The target is an ankyrin repeat protein from Vibrio.

Target sequence: MNAVGPRNGYTPLHDAVWGNNLPALKILVAHGGDITIEGLDGNTPLEKAIDENKSDIVAYLKSIEK

Starting minibinder: SSKEAEKLKKRFKSLKERLEPMIEAFSEEIKKNPENPPPEIASKLAILEALYLLVQNALERLKKQPDDPELLRRASNIFSDAAYYAAEIAS

Modelled complex:
């Protein structure tokens, strides 16, 4: 699930971070979501989570980094 | 701004009416072989359920702050992306 929206380059992973939606984020990662894809702002989902202070999501994304 | 929020609520209703039958159809396929469901069907169902969660979350946030321009923009993008992925899954 890595196709990006043309308006901001965000993947559904970025959208899950924005919504503070850890359950949706976990599902998307389990089904092929690529946490390394950058939006047009140059940010990965983890970087967005850090910038937006989503600490539960930051912890999760750091736990699955390679 | 409140007119934009009402437009997005209408888009959500349309998107929900598309997503729910797809989720139901894939759920029925899983029930046919619950111990060994087709992996592609299981993956599509999981993705559809995740998209539905993202769309619902965006709508709920929009209802709380219907005049926030950033929220309107992000919700619109999320609804459009979900419609795009649902169409890809249906194809």
């Amino acid at each position: 699930m890595n196709a990006v929206g043309p308006r901001n380059g965000y993947t559904p992973l970025h959208d899950a971070v924005w919504g503070n939606n850890l359950p949706a984020l976990k599902i998307l990662v389990a089904h092929g979501g690529d946490i390394t894809i950058e939006g047009l702002d140059g940010n990965t989902p983890l970087e967005k989570a850090i910038d937006e202070n989503k600490s539960d999501i930051v912890a999760y994304l750091k736990s699955i980094e390679k | 701004s409140s007119k934009e929020a009402e437009k997005l609520k209408k888009r959500f209703k349309s998107l929900k009416e598309r997503l729910e039958p797809m989720i139901e159809a894939f759920s029925e396929e899983i029930k046919k072989n619950p111990e060994n469901p087709p992996p592609e069907i299981a993956s599509k169902l999981a993705i559809l359920e995740a998209l539905y969660l993202l769309v619902q979350n965006a709508l709920e946030r929009l209802k709380k702050q219907p005049d926030d321009p950033e929220l309107l923009r992000r919700a619109s993008n999320i609804f459009s992306d979900a419609a795009y992925y649902a169409a890809e899954i249906a194809s």

All structures and binding effects here are model predictions, and experiments might show something different.

## Variant 1: L45H/R61K

Both mutations lie in the binder's second helix. L45 has no lasting contact with the target, while R61 rests on target W18 and hydrogen-bonds to its backbone. The variant is predicted to bind more strongly than the start and becomes the running best. H45 stays clear of the target; K61 gives up the hydrogen bond but lies against both W18 and G19. The shorter side chain may fit better, though either mutation could be responsible.

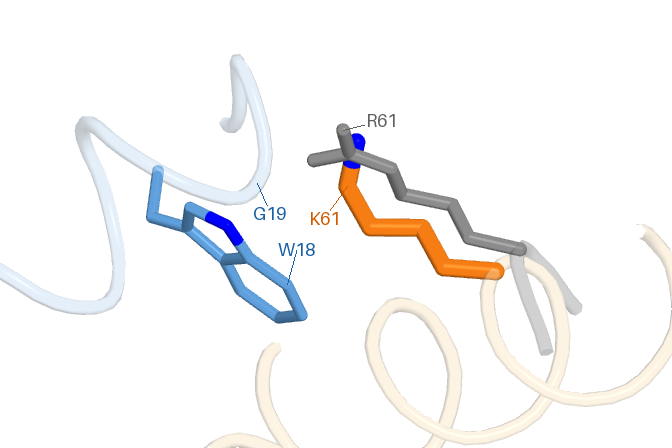
R61K beside target W18 and G19, with the old side chain gray, the new one orange and target residues blue. The close-ups each come from a single predicted structure, whose polar contacts are dashed; the description keeps to bonds found in a majority of the models.

## Variant 2: I47L/N57P

In helix 2, I47 touches target M1 and H31, and N57 hydrogen-bonds to the backbone of target G19. This pair hurts predicted binding badly. L47 keeps only M1, and P57 merely grazes target N21. Proline cannot donate the hydrogen bond and tends to distort a helix, making it the likelier culprit.

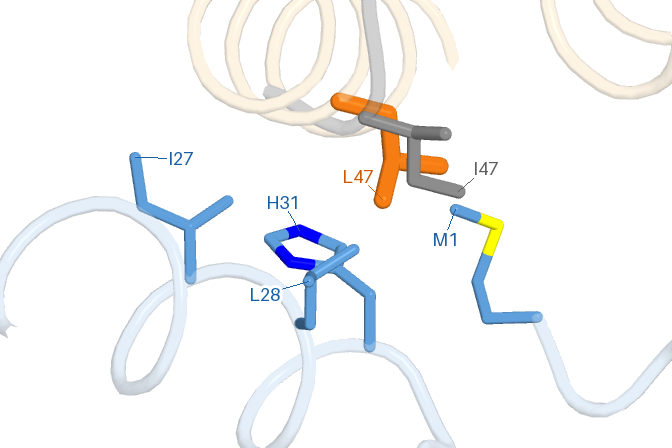
I47L near target M1, I27, L28 and H31.

## Variant 3: R74I

R74, in helix 3, lies against target Y10 and W18 and forms a salt bridge with target D15. With R74I, predicted binding weakens. Isoleucine retains only W18. Arginine probably suits this spot because it offers both a long surface for the aromatic rings and a positive charge for the aspartate.

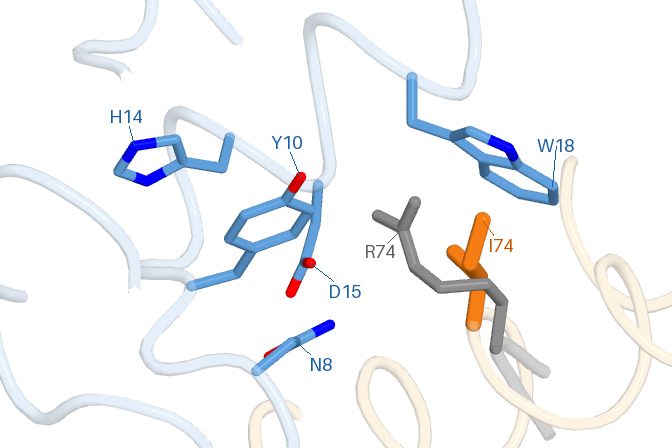
R74I with target Y10, D15 and W18.

## Variant 4: Y85L

Y85, further along helix 3, covers target M1, A3 and P12 and hydrogen-bonds to the A3 backbone. Against the running best, Y85L is predicted to underperform. Leucine reaches only M1 and has no polar group, which suggests that hydrophobic bulk alone is not enough at the target's N-terminus.

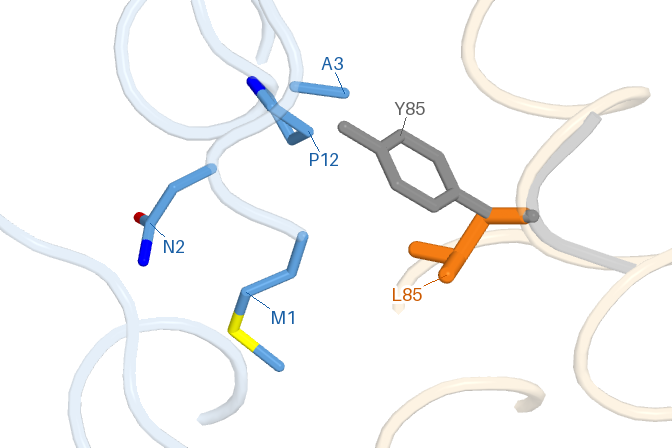
Y85L with target M1, A3 and P12.

## Variant 5: S43F/L51E

On helix 2, S43 hydrogen-bonds to target H31 and L51 touches target M1. The combination is likely to be very detrimental to binding. F43 contacts M1 and H31 without the hydrogen bond, and E51 only brushes target P12. Binder I47 also loses H31, and binder A50 loses target A24. The ring may wedge the helix away, and the new charge in a nonpolar spot could add to the cost.

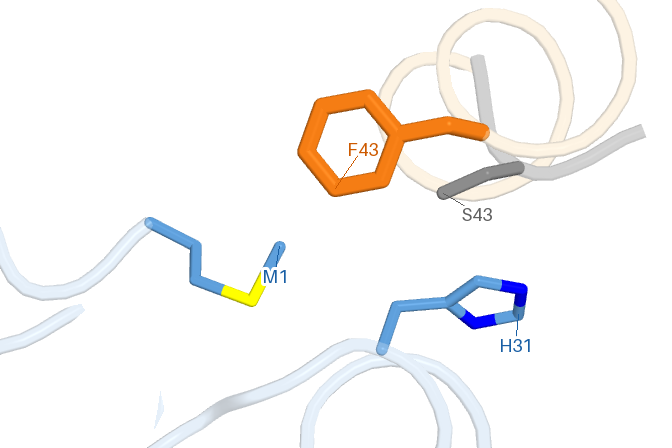
S43F beside target M1 and H31.

## Variant 6: A46M

A46 sits against target H31, one helical turn from binder S43. The methionine variant is predicted to bind less strongly than the running best. M46 adds target I27, but binder L51 and L54 lose target M1 and P12, respectively. Perhaps the larger side chain shifts a helix that already fits closely.

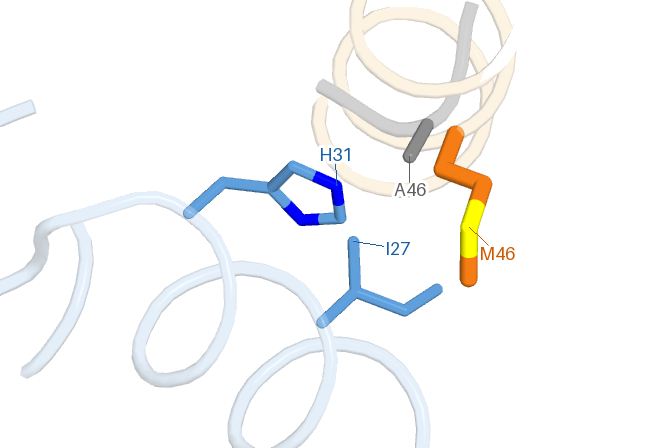
A46M with target I27 and H31.

## Variant 7: A58R

A58, in helix 2, only just reaches target W18. Putting arginine here hurts predicted binding severely. R58 does lie against W18, but binder R74 loses target Y10 and trades its salt bridge with target D15 for one with target E52. The newcomer seems to displace the existing arginine through bulk, charge or both.

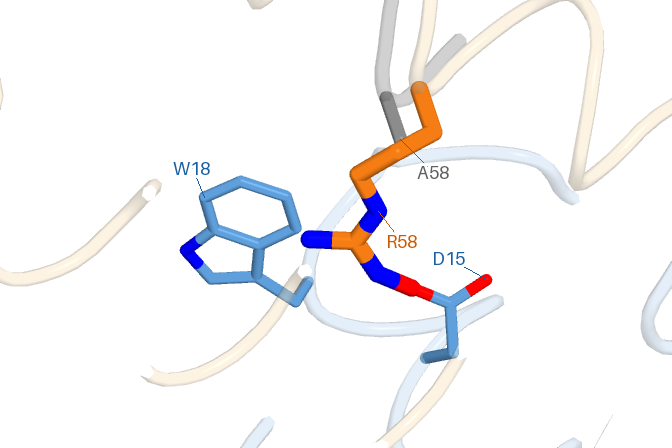
A58R near target D15 and W18.

## Variant 8: L71M/Y85E

In helix 3, L71 touches target W18, and Y85 holds the target's N-terminus and P12. With L71M/Y85E, predicted binding holds roughly steady, and the running best stays. M71 keeps W18, while E85 contacts M1 and P12 and hydrogen-bonds to the M1 backbone. That bond may supply what leucine lacked. Binder L51 and L54 lose the same contacts as with A46M, so those losses alone need not be costly.

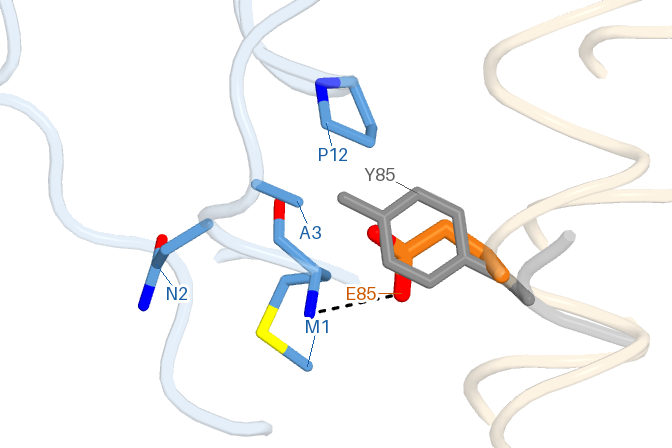
Y85E with target M1, A3 and P12.

## Variant 9: N77D/Y85M

N77, in helix 3, skims target R7 and N8, while Y85 has its hydrogen bond to target A3. The variant underperforms the running best in the prediction. D77 remains peripheral, with no salt bridge to R7, and M85 touches only target P12. A second nonpolar residue at 85 has lost the backbone bond, a plausible cause, although N77D may contribute.

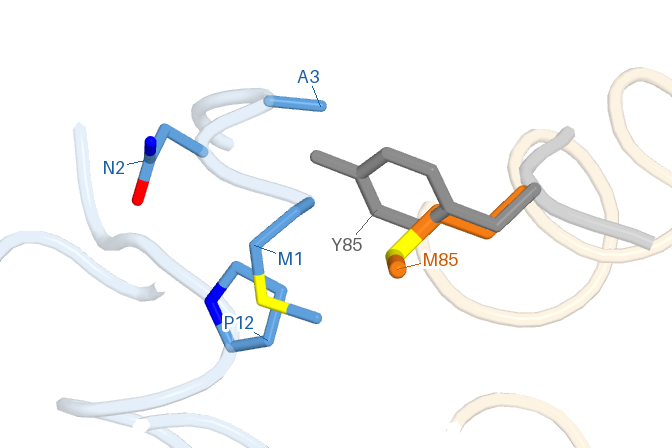
Y85M with target M1, A3 and P12.

## Variant 10: I47L/I78V

I47 contacts target M1 and H31; I78, in helix 3, contacts target D15 and W18. Together these mutations are likely to be detrimental to binding. V78 keeps both partners, whereas L47 again loses H31. Moving the branch point of side chain 47 may spoil its fit, but the two effects cannot be separated.

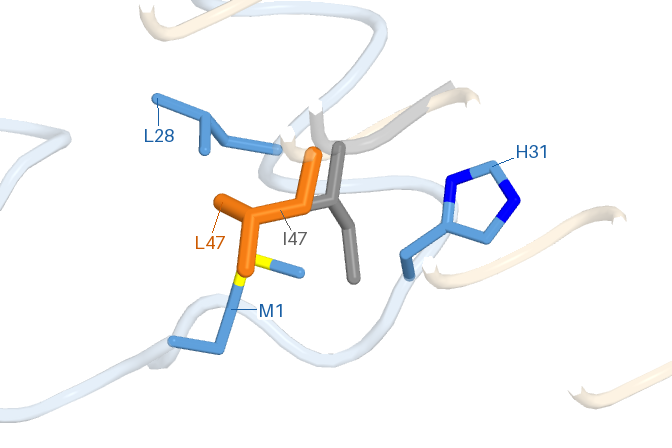
I47L near target M1, L28 and H31.

## Variant 11: L53M

L53, midway along helix 2, rests on target A24. The L53M variant is predicted to bind more strongly and becomes the running best. M53 spans target A24 and N21. Nearby, binder N57 switches its hydrogen bond from target G19 to N21, and binder K61 gains one to the target W18 backbone. The flexible, unbranched methionine probably lets this stretch settle more comfortably.

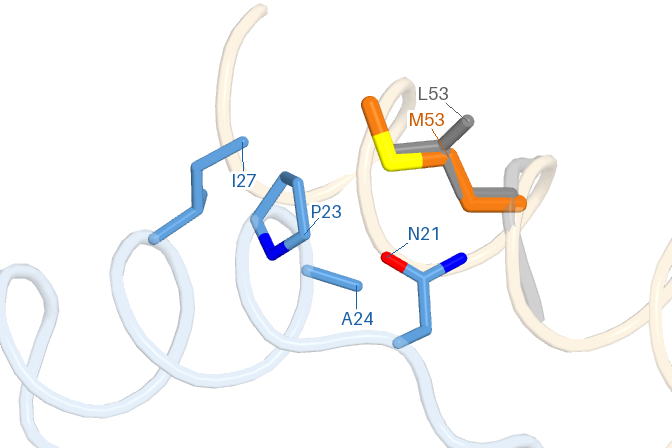
L53M with target N21, P23, A24 and I27.

## Variant 12: S43Y/K61I

These helix 2 mutations replace two hydrogen-bonding residues: S43, paired with target H31, and K61, paired with the target W18 backbone. They hurt predicted binding greatly. Y43 and I61 still touch those partners, but both bonds are gone. As with F43, binder I47 loses H31 and binder A50 loses target A24, again suggesting crowding at 43, though K61I may share the blame.

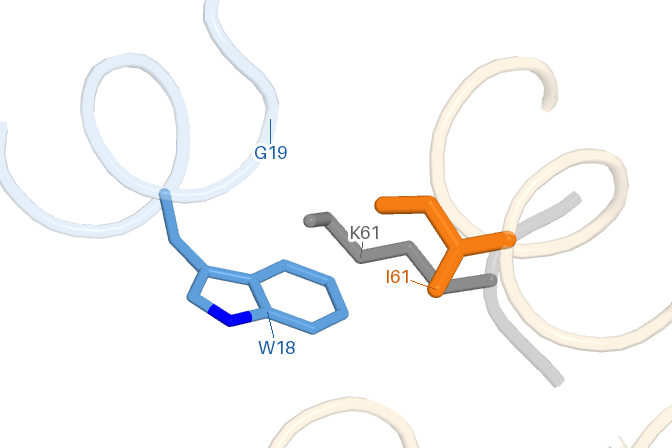
K61I beside target W18 and G19.

## Variant 13: R73L/D81N

In helix 3, R73 has no persistent target contact, and D81 sits close to the like charge of target D15. With R73L/D81N, predicted binding weakens. L73 touches target R7, and N81 hydrogen-bonds to D15 and the backbone of target G5 and Y10. Those look like gains, but binder R74 swaps D15 for target E52, coming near the positive target K48. That rearrangement may outweigh them.

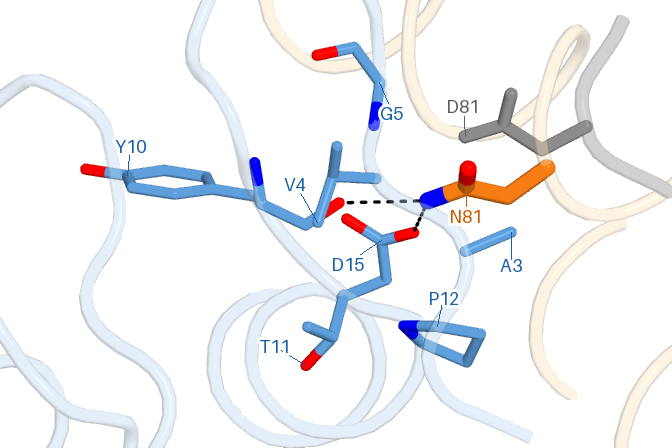
D81N with target G5, Y10, P12 and D15.

## Variant 14: S43F/Y85T

S43 and Y85 hydrogen-bond to target H31 and the target A3 backbone, respectively. This variant is predicted to fall far short of the running best. T85, though polar, appears too short to keep any contact. F43 touches target M1 and H31, while binder I47 and A50 suffer the same losses seen with every aromatic residue at 43. Both mutations plausibly contribute.

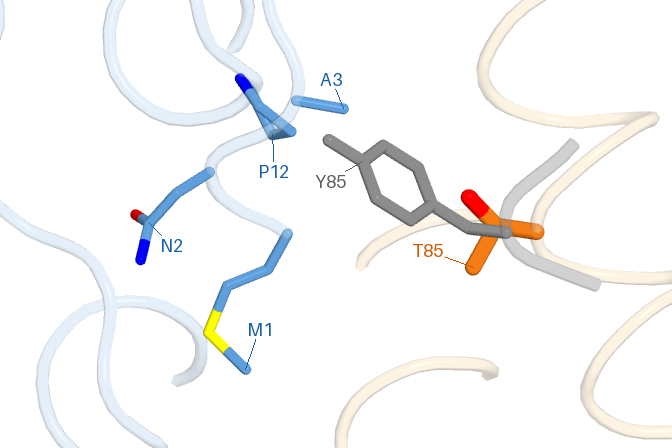
Y85T near target M1, A3 and P12.

## Variant 15: N57D/Y85H

N57 touches target G19 and hydrogen-bonds to target N21; Y85 covers target M1, A3 and P12. The pair is likely to be about neutral for binding and is not carried forward. D57 preserves the N21 bond, and H85 reproduces the tyrosine's contacts, including the A3 backbone bond. Similar shape and hydrogen bonding seem sufficient at both positions.

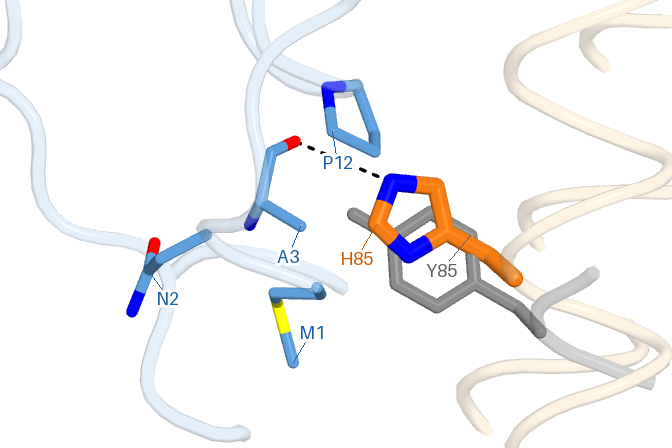
Y85H with target M1, A3 and P12.

## Variant 16: I47L/R74Q

I47 lies on target M1 and H31, and R74 engages target Y10, D15 and W18. The variant is predicted to bind far less strongly than the running best. This time L47 keeps both contacts, which points toward position 74. Q74 hydrogen-bonds to W18 but, like isoleucine, gives up Y10 and the D15 salt bridge. Polarity apparently cannot replace arginine's charge and reach.

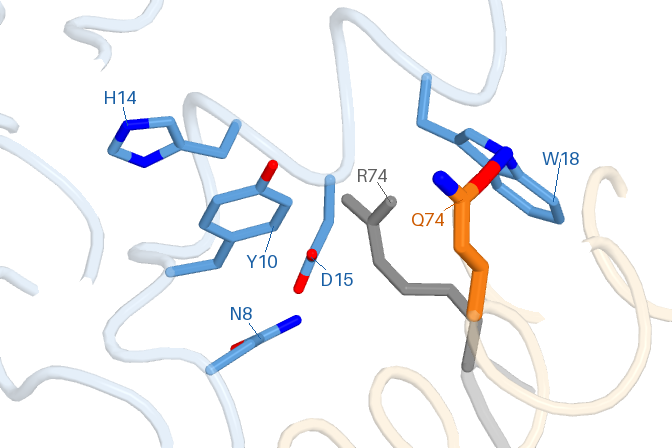
R74Q with target Y10, D15 and W18.

## Variant 17: L54R/I78K

L54, in helix 2, nestles against target P12, D15 and A16, and I78 adjoins it on target D15 and W18. The two mutations hurt predicted binding drastically. The binder can no longer be placed reliably, so new contacts cannot be read. Despite the nearby aspartate, burying two long, charged side chains at the center of the interface is probably too costly.

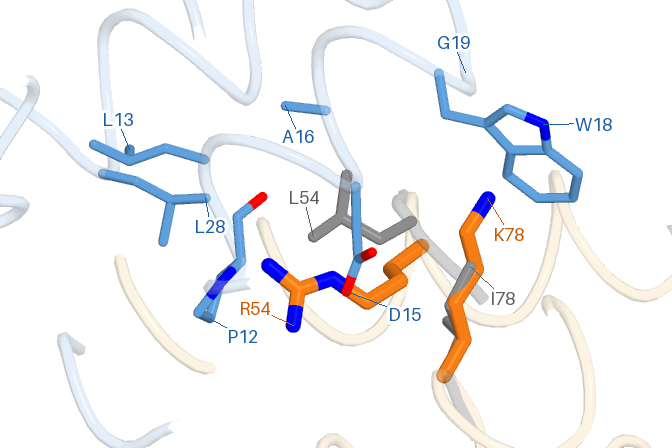
L54R/I78K laid onto the earlier design's pose, near target P12, D15, A16 and W18.

## Variant 18: I78A/D81N

I78 presses on target D15 and W18, and D81, one turn along, still faces the negative charge of D15. With I78A/D81N, predicted binding improves, giving a new running best. A78 hardly touches the target, but N81 contacts target P6 and hydrogen-bonds to D15 and the target Y10 backbone. Binder L51, L54 and A58 gain target P12, A24 and W18, respectively. Unlike in R73L/D81N, binder R74 keeps its D15 salt bridge. Asparagine presumably relieves repulsion while alanine makes room, though neither is tested alone.

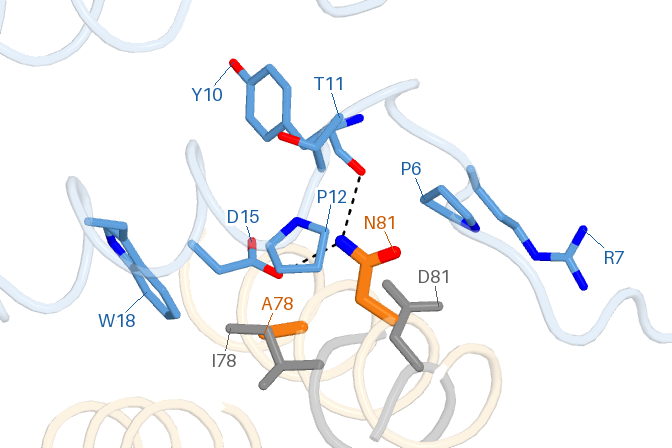
I78A/D81N with target P6, Y10, D15 and W18.

## Variant 19: N57H

N57 sits against target G19 and N21, hydrogen-bonding to the latter. N57H is predicted to underperform the running best by a wide margin. The ring touches target W18 and G19 but loses N21. Binder A46 leaves target H31, and binder L51 and L54 leave target P12. Histidine seems too bulky for a site that accommodates asparagine or aspartate.

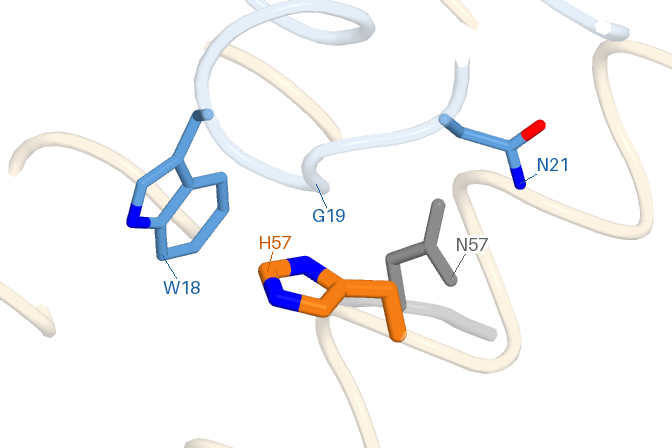
N57H with target W18, G19 and N21.

## What this target wants

The best design overall is variant 18, which carries L45H/L53M/R61K/I78A/D81N and is predicted to bind far better than the start.

Final sequence: SSKEAEKLKKRFKSLKERLEPMIEAFSEEIKKNPENPPPEIASKHAILEALYMLVQNALEKLKKQPDDPELLRRASNAFSNAAYYAAEIAS

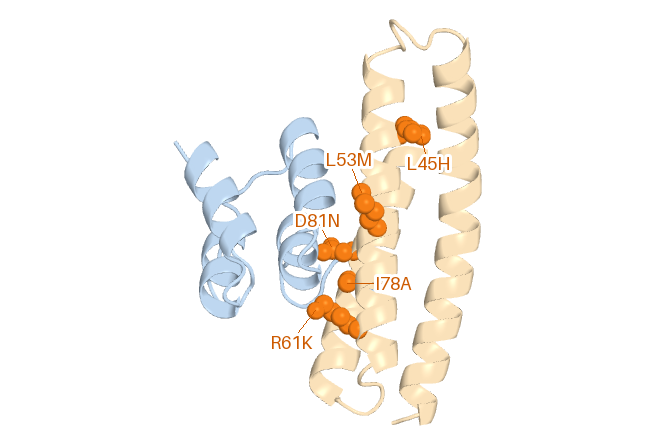
The final complex, with the target pale blue, the binder pale orange and side chains that differ from the start as orange spheres.

On binder helix 2, the predictions favor a close-fitting nonpolar face: A46 and I47 on target H31, A50 on target A24, I27 and L28, L51 and L54 around target P12, and the flexible M53 on A24. Flanking it are hydrogen bonds from a small S43 to H31, from a compact N57 to target N21, and from K61 to the target W18 backbone.

On helix 3, they favor arginine at 74, paired with target D15 and lying against target Y10 and W18, and a neutral asparagine at 81 together with alanine at 78. Position 85 does best with a polar side chain long enough to reach the target's N-terminal backbone, such as tyrosine, histidine or glutamate, although Y85 keeps only its contact with target P12 in the final model.

The predictions argue against added bulk at 43, 46, 57 and 58, proline within helix 2, positive charges at 54 and 78 together, and anything that pulls binder R74 off target D15. An extra contact is seldom worth unsettling the ones already there.